The binder covers a mostly helical surface on a stress-response A/B barrel domain-containing protein from Actinomycetota. Proline, alanine and valine side chains form a nonpolar patch there, with acidic and basic residues around it. The binder is a nanobody (VHH) of 119 residues. All structures and binding outcomes described here are computed predictions, not measurements.

Target sequence: MRRPVPGRAGPGRTLAGHSNEGKTMFRHVVLFTWAQEATEEQKAKIAEELRRLPGVISEIRAYTVGADAGVNPGNHQFAVVADFDDVDDYLVYRDHPAHQAVIAEHIKPVLASRAAAQFEV

Starting nanobody: EVQLVESGGGLVQPGGSLTLSCAASGSTSGIDIMAWYRQAPGKKRELVAGITGSGTKFYMDSVKGRFTISRDNAKNSVYLQMNSLRAEDTAVYYCAAYEKRPTGWEEYWGQGTLVTVSS

The predicted pose of the binder on its target:
Amino acid sequence: MRRPVPGRAGPGRTLAGHSNEGKTMFRHVVLFTWAQEATEEQKAKIAEELRRLPGVISEIRAYTVGADAGVNPGNHQFAVVADFDDVDDYLVYRDHPAHQAVIAEHIKPVLASRAAAQFEV
Amino acid sequence: EVQLVESGGGLVQPGGSLTLSCAASGSTSGIDIMAWYRQAPGKKRELVAGITGSGTKFYMDSVKGRFTISRDNAKNSVYLQMNSLRAEDTAVYYCAAYEKRPTGWEEYWGQGTLVTVSS
């Protein structure tokens, strides 16, 4: 005896939506361009300190940082992509002393420009 | 183990000033960041200001220019000078300390000190 199963529409599945099995996340994206005087050591230190934040801020669900690949002119030089369960968890991260210390001690001294966007995924 | 004790809270009129103090005792050599938080009735606890072991300071936008954090390493103490106080600054103020550990981060909290800004 075969039970009918409602057919799933094949098309309509987003390829970018392979996150946590349909769970909506809050995504924060920030882009940086460094001042001309920023050294490679300073840039490497920023990346290192940012990559430590998931280990101390439990609200971070996903965290990716990297230098721009250089494919298109006019891009910012560095990106941070951070995912949270919701905006409230992002606010904990935003205001977390570990995050604020990285900004104040490492990023602000060499920052030329910043852009950001936030959206649900 | 670290213990934090806040003091200096009280009643003050709008436009007035207060200095909060937080003394750290115990095994304090590993403390990297010290910070002040506040919690108004019915609100979430929010960061106010912090200071790193190197002396770098950071502030929430709502208090920038009015509040100043400082640290006295000889006394293991952190201070919050609050000027130009407003009614919305009324809250219990908590001192926090953060110690970096090999396996994460240890947080220490004081019991809080009440600041009331009212005419």

Residues are numbered sequentially along each chain, not by an antibody scheme. In the starting design, binder I33, Y37, F58 and Y98 gather around target P97, CDR2 reaches target E105, and CDR3 lies near target R52 and V56. Every substitution is in the binder, and each mutant is made from the running best and compared with it.

The first mutant combines Y98F and T103R in CDR3. Y98 rests against target P97, while T103 has no lasting contact with the target. Predicted affinity increases, and both substitutions are carried forward. F98 still meets P97, R103 finds no stable partner, and binder W105 gains contact with target H96 and P97. The loop may settle differently against the surface, but neither substitution can be credited alone.

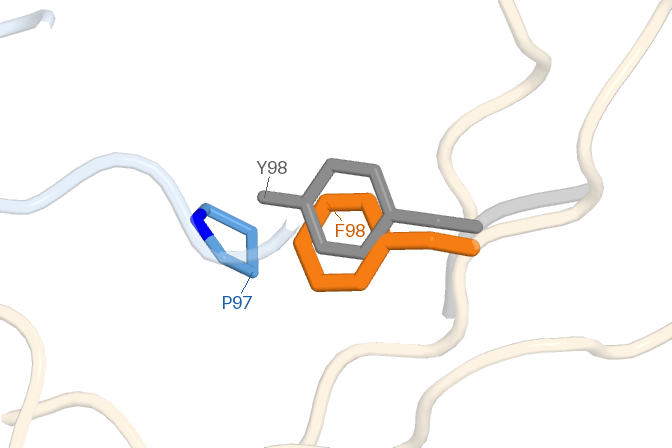
Y98F beside target P97, with the old side chain in gray, the new one in orange and the target in blue. Dashes in these pictures mark polar contacts in a single prediction; only those that persist from model to model count as bonds in the text.

T52F and F58L are made together in CDR2. Binder T52 touches target A101 and hydrogen-bonds to E105, and F58 lies across target P97, Q100, A101 and A104. The mutant scores far below the running best. It cannot be placed reliably on the target, so its contacts are unknown. Phenylalanine cannot supply the threonine's hydrogen bond and leucine lacks the broad ring, and either could contribute.

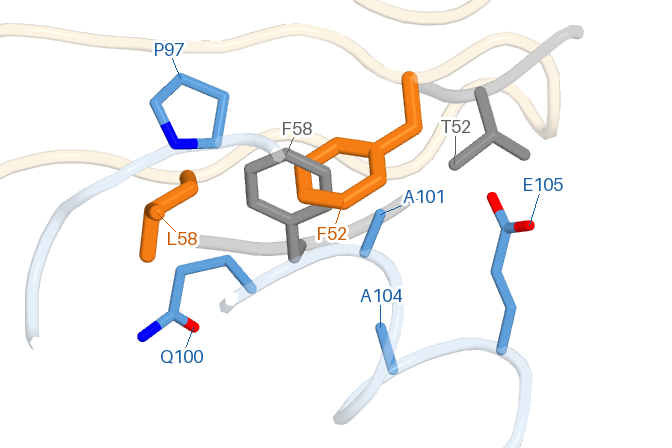
T52F and F58L with target P97, Q100, A101, A104 and E105.

I33W in CDR1 is paired with K100D in CDR3. I33 contacts target P97 and A101, while binder K100 lies against the similarly charged target R52. The result is a large predicted loss, with no dependable model of the complex. Aspartate should relieve the repulsion, so one plausible reading is that tryptophan is too bulky at position 33, although the loss of the lysine may also matter.

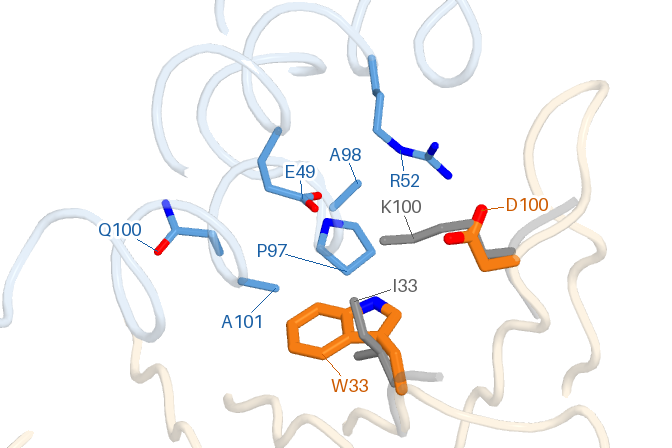
I33W and K100D, laid onto the earlier design's pose, with target E49, R52, P97 and A101 among the residues drawn.

Another mutant carries I33V and F58Y. Both original residues touch target P97 and A101, and F58 also reaches Q100 and A104. Predicted affinity is lower. V33 retains only P97, and Y58 only Q100 and A104. The binder framework gains hydrogen bonds from Y37 and the L47 backbone to target D95, and a salt bridge from K44 to target D88, but these apparently do not make up for the thinner nonpolar packing.

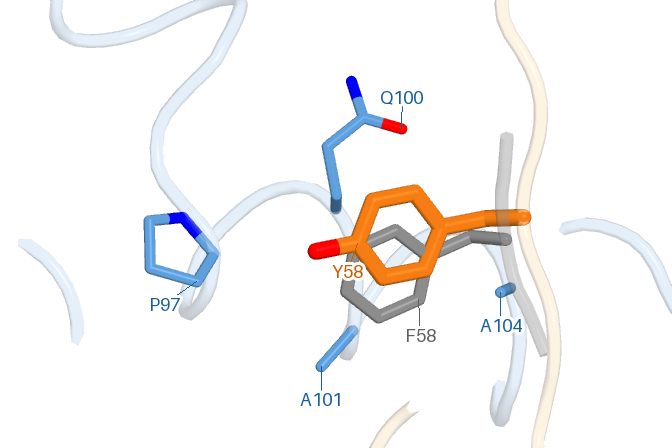
F58Y with target P97, Q100, A101 and A104.

I33L is combined with G104P in CDR3. I33 sits on target P97 and A101, and binder G104 only grazes target G55 and V56. Predicted affinity decreases. L33 loses A101, and P104 holds no persistent contact. Binder T52 also loses its hydrogen bond to target E105, and binder W105 leaves target H96 and P97. Leucine's different branching may fit less well, or proline may restrict a loop that needs glycine's flexibility.

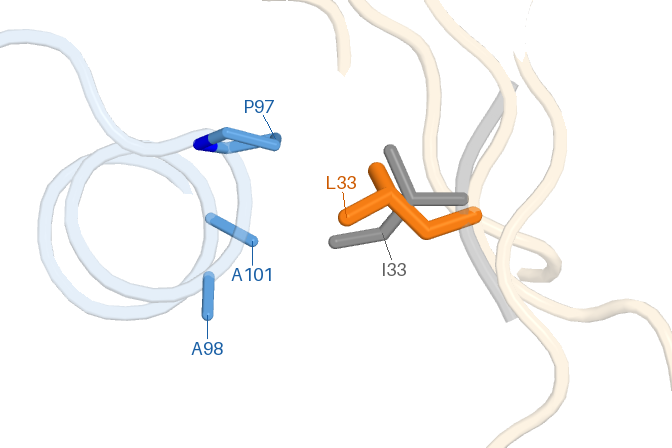
I33L with target P97, A98 and A101.

S54K in CDR2 comes with F98Y, which restores the starting tyrosine. S54 donates a hydrogen bond to target E105, and F98 contacts target P97. This mutant scores above the running best and replaces it. K54 lies along E105 and forms a salt bridge with it, while Y98 touches target H96 as well as P97; binder W105 gives up its H96 contact. A long, positive side chain plausibly suits the glutamate, though the tyrosine may share in the predicted gain.

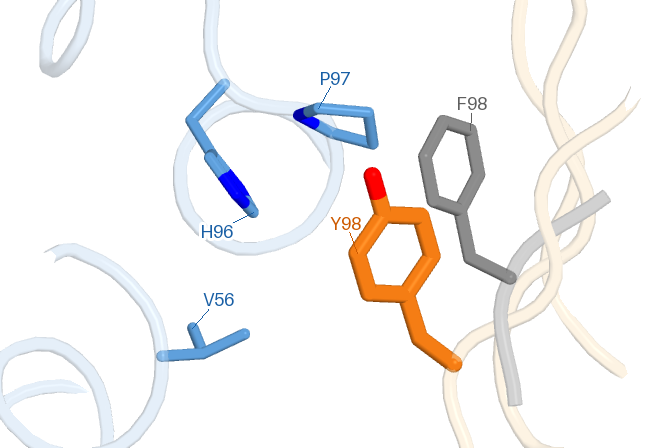
F98Y with target V56, H96 and P97.

W105Y is made alone in CDR3, where the tryptophan packs against target R52, L53, V56 and A98. Predicted affinity is higher, and the substitution is kept. Y105 retains R52, V56 and A98 but not L53, and the salt bridge from binder K54 to target E105 disappears. These contact changes do not explain the result. Possibly the smaller ring, with its polar hydroxyl, fits more easily where nonpolar residues meet an arginine.

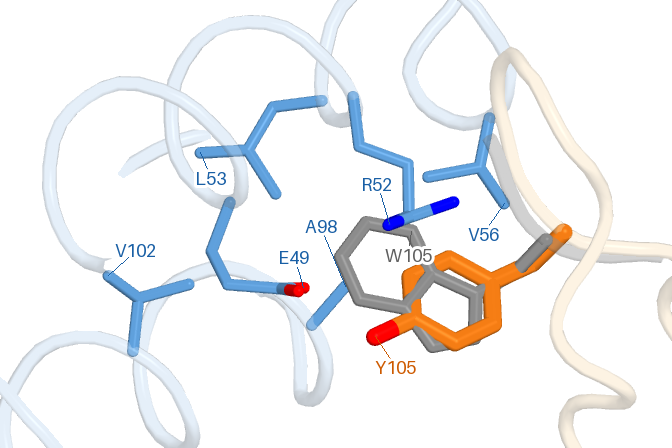
W105Y with target E49, R52, L53, V56, A98 and V102.

R103N and E106D both fall in CDR3. R103 brushes target R52 and G55, and E106 has no regular partner on the target. Predicted affinity is essentially unchanged, and the running best stays. N103 makes the same glancing contacts and D106 remains unengaged, suggesting that neither side chain contributes much to the interface.

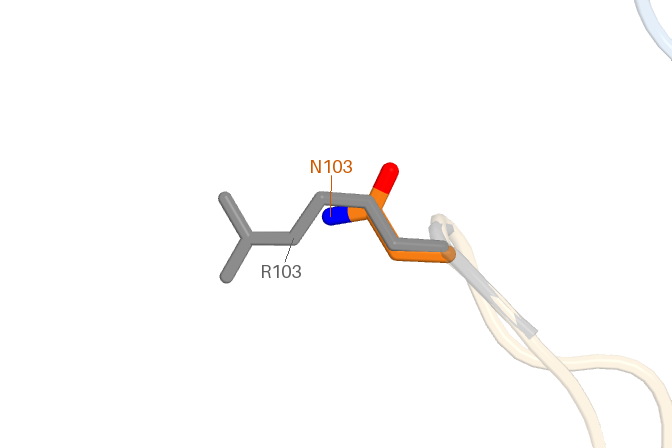
R103N, with no target residue near enough to be drawn.

T52N is paired with G104Y. Binder T52 both packs against and hydrogen-bonds to target E105, while G104 lightly touches target R52 and G55. A large predicted loss follows. N52 keeps the hydrogen bond without the packing, binder K54 trades its packing on E105 for a salt bridge, and Y104 rests on target G55. Polar bonds may be a poor substitute for a close fit around the glutamate, or replacing the glycine may strain CDR3.

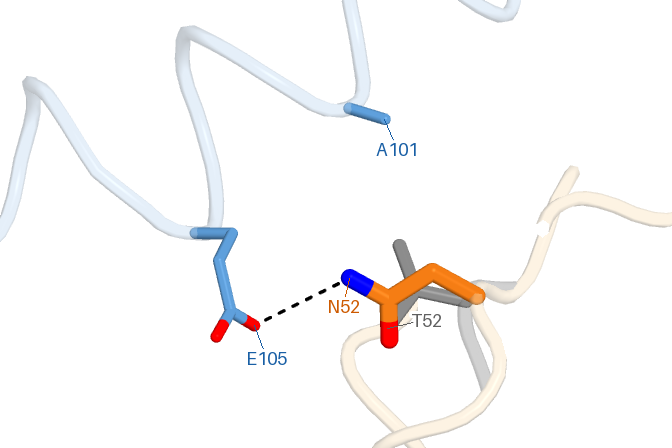
T52N with target A101 and E105.

E106D is then made by itself, at a CDR3 position that does not consistently reach the target. The mutant scores level with the running best and is not retained. D106 likewise makes no lasting contact, as might be expected when an acidic side chain outside the interface is merely shortened.

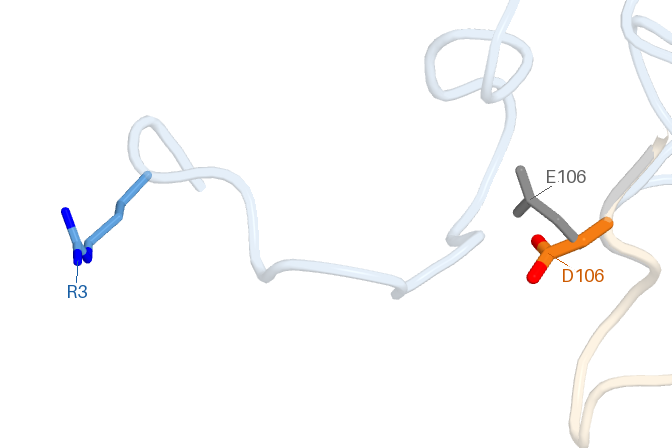
E106D with target R3.

T52S and G104H are introduced together. The threonine leans on target E105 and hydrogen-bonds to it, and the glycine skims target R52 and G55. Predicted affinity decreases. S52 keeps only the hydrogen bond, and H104 makes the same faint contacts as glycine. Binder E107 reaches target V56, but I33 loses target A101, and binder A35 and Y37 lose target P97. The missing threonine methyl group or the added bulk in CDR3 could shift the binder on the nonpolar patch.

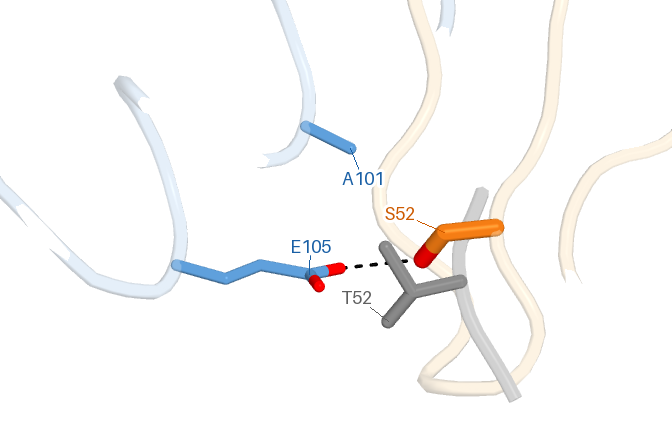
T52S with target A101 and E105.

Y98L replaces a CDR3 ring that contacts target V56, H96 and P97. There is no appreciable change in predicted affinity, and tyrosine stays in the running best. L98 packs against target P97 and A98, while binder E107 now touches V56 and hydrogen-bonds to H96. An aromatic ring seems dispensable here, perhaps because E107 takes over the contacts that leucine gives up.

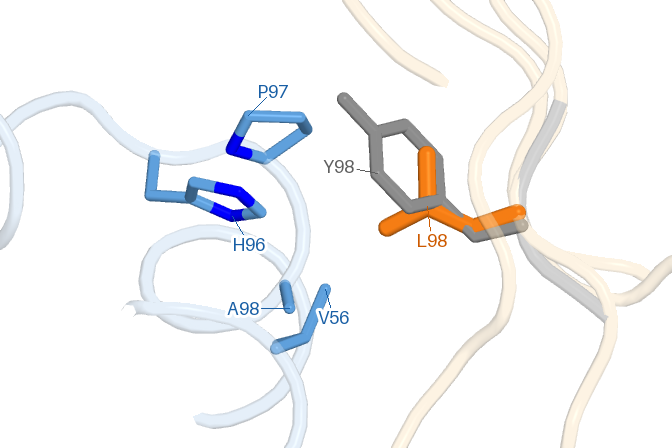
Y98L with target V56, H96, P97 and A98.

I33H is combined with F58I. In the running best, I33 touches target P97, A98 and A101, and F58 spans target P97, Q100, A101 and A104. Predicted affinity is far lower, and no trustworthy binding geometry emerges. A polar imidazole and a smaller, branched side chain probably cover this nonpolar surface poorly, though their effects cannot be separated.

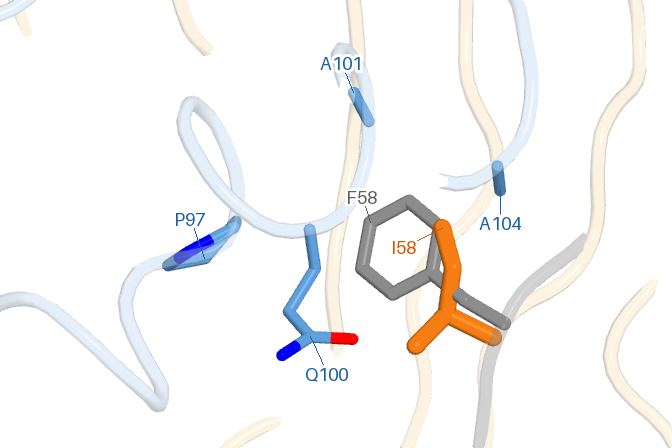
F58I, laid onto the earlier design's pose, with target P97, Q100, A101 and A104.

Y98I and Y108D replace two CDR3 tyrosines. Y98 meets target V56, H96 and P97, whereas Y108 has no sustained target contact. The mutant scores far below the running best. I98 touches only P97, and D108 stays unengaged. The backbone hydrogen bond from binder P102 to target R52 is lost, although binder K54 regains its salt bridge to target E105 and binder K100 moves away from target K45. Since leucine is tolerated at 98, the cause may be isoleucine's branching near the backbone, or a role for Y108 in supporting the loop.

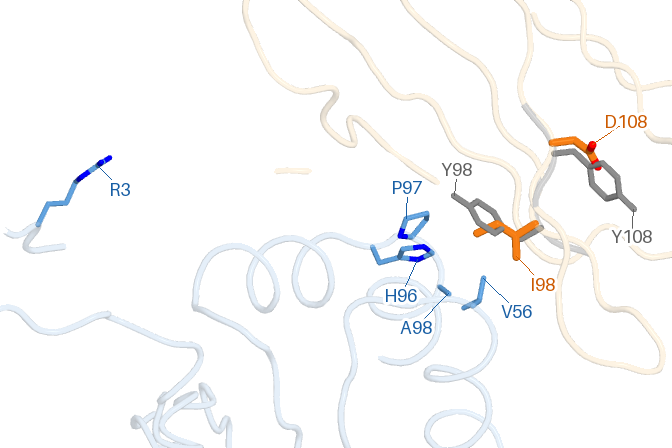
Y98I and Y108D with target R3, V56, H96, P97 and A98.

F58L is now paired with R101Y in CDR3. F58 covers target P97, Q100, A101 and A104, and binder R101 hydrogen-bonds through its backbone to target R52. The outcome is a predicted loss. Y101 preserves the backbone bond, but L58 no longer reaches A104. Packing is also lost from binder I33, A35 and K54 to target A101, P97 and E105, respectively. The pattern points toward the smaller residue at 58, without excluding an effect of Y101.

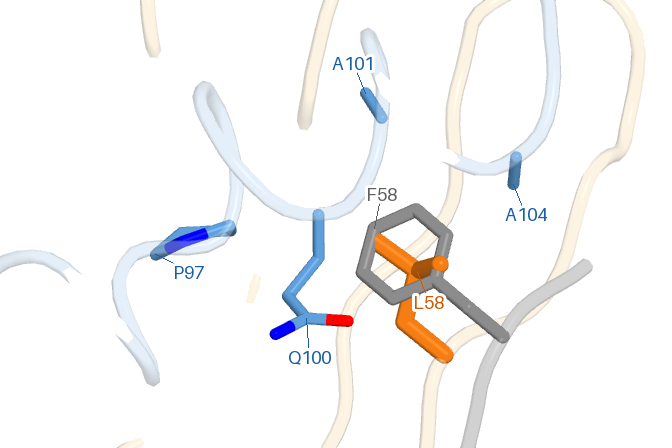
F58L with target P97, Q100, A101 and A104.

Y105D changes only the tyrosine that lies against target R52, V56 and A98. Predicted affinity is lower. D105 forms a salt bridge with R52 and still touches V56, but loses A98. Binder I33, A35 and Y98 lose contact with target A98, P97 and V56, respectively, and binder K64 approaches the like-charged target K108. The new charge pair appears to be worth less than the ring's packing on this partly nonpolar site.

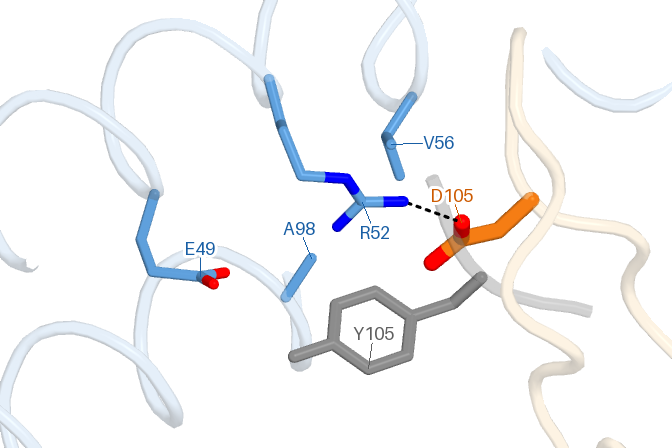
Y105D with target E49, R52, V56 and A98.

F58Q is made with P102Y in CDR3. F58 rests on target P97, Q100, A101 and A104, and the backbone of binder P102 hydrogen-bonds to target R52. The mutant scores below the running best. Y102 keeps that bond. Q58 hydrogen-bonds to the backbone of target D95 but packs only against Q100, and binder I33, A35 and T56 lose target A101, P97 and A104, respectively. A flexible amide is probably a poor replacement for the ring, and removing the proline may also loosen CDR3.

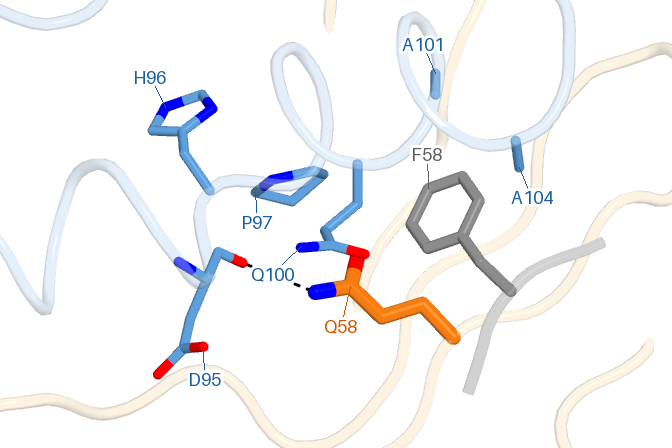
F58Q with target D95, H96, P97, Q100, A101 and A104.

The best design overall is the one produced by W105Y. It differs from the start by S54K, T103R and W105Y, scores far above it, and has a confidently predicted interface.

Final nanobody: EVQLVESGGGLVQPGGSLTLSCAASGSTSGIDIMAWYRQAPGKKRELVAGITGKGTKFYMDSVKGRFTISRDNAKNSVYLQMNSLRAEDTAVYYCAAYEKRPRGYEEYWGQGTLVTVSS

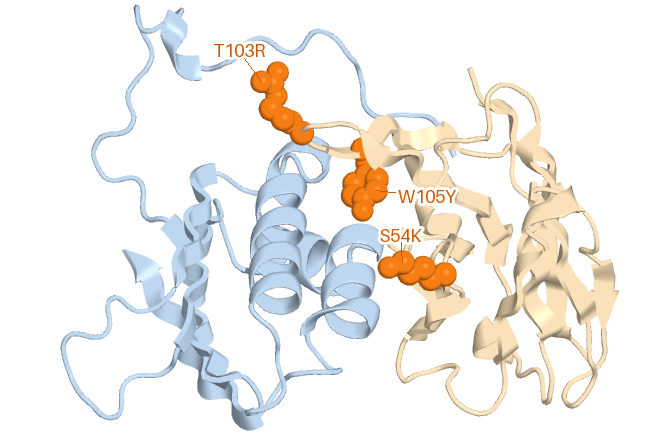
The whole final complex, with the target in pale blue, the binder in pale orange and the side chains that differ from the start as orange spheres.

The predictions favor a binder that closely covers target P97 and the nearby alanines with nonpolar side chains. Binder I33 and F58 carry this part of the interface, supported by A35, Y37 and L47. Every mutant that alters I33 or F58 has lower predicted affinity, though each carries two substitutions. Binder position 98 accepts tyrosine or leucine. The clearest evidence is at binder position 105, facing target R52, V56 and A98, where single substitutions favor tyrosine over both tryptophan and aspartate.

Around target E105, the predictions favor side chains that pack as well as offer polar groups, namely threonine at binder position 52 and probably lysine at 54, alongside T56. In CDR3, the backbones of R101 and P102 hold target R52, glycine is the safest choice at 104, and positions 103 and 106 tolerate the polar replacements tried. The predictions argue against exchanging close packing for an extra hydrogen bond or salt bridge and, with less certainty because the substitutions are paired, against bulky residues at binder positions 33, 52 and 104 or the combination of Y98I with Y108D.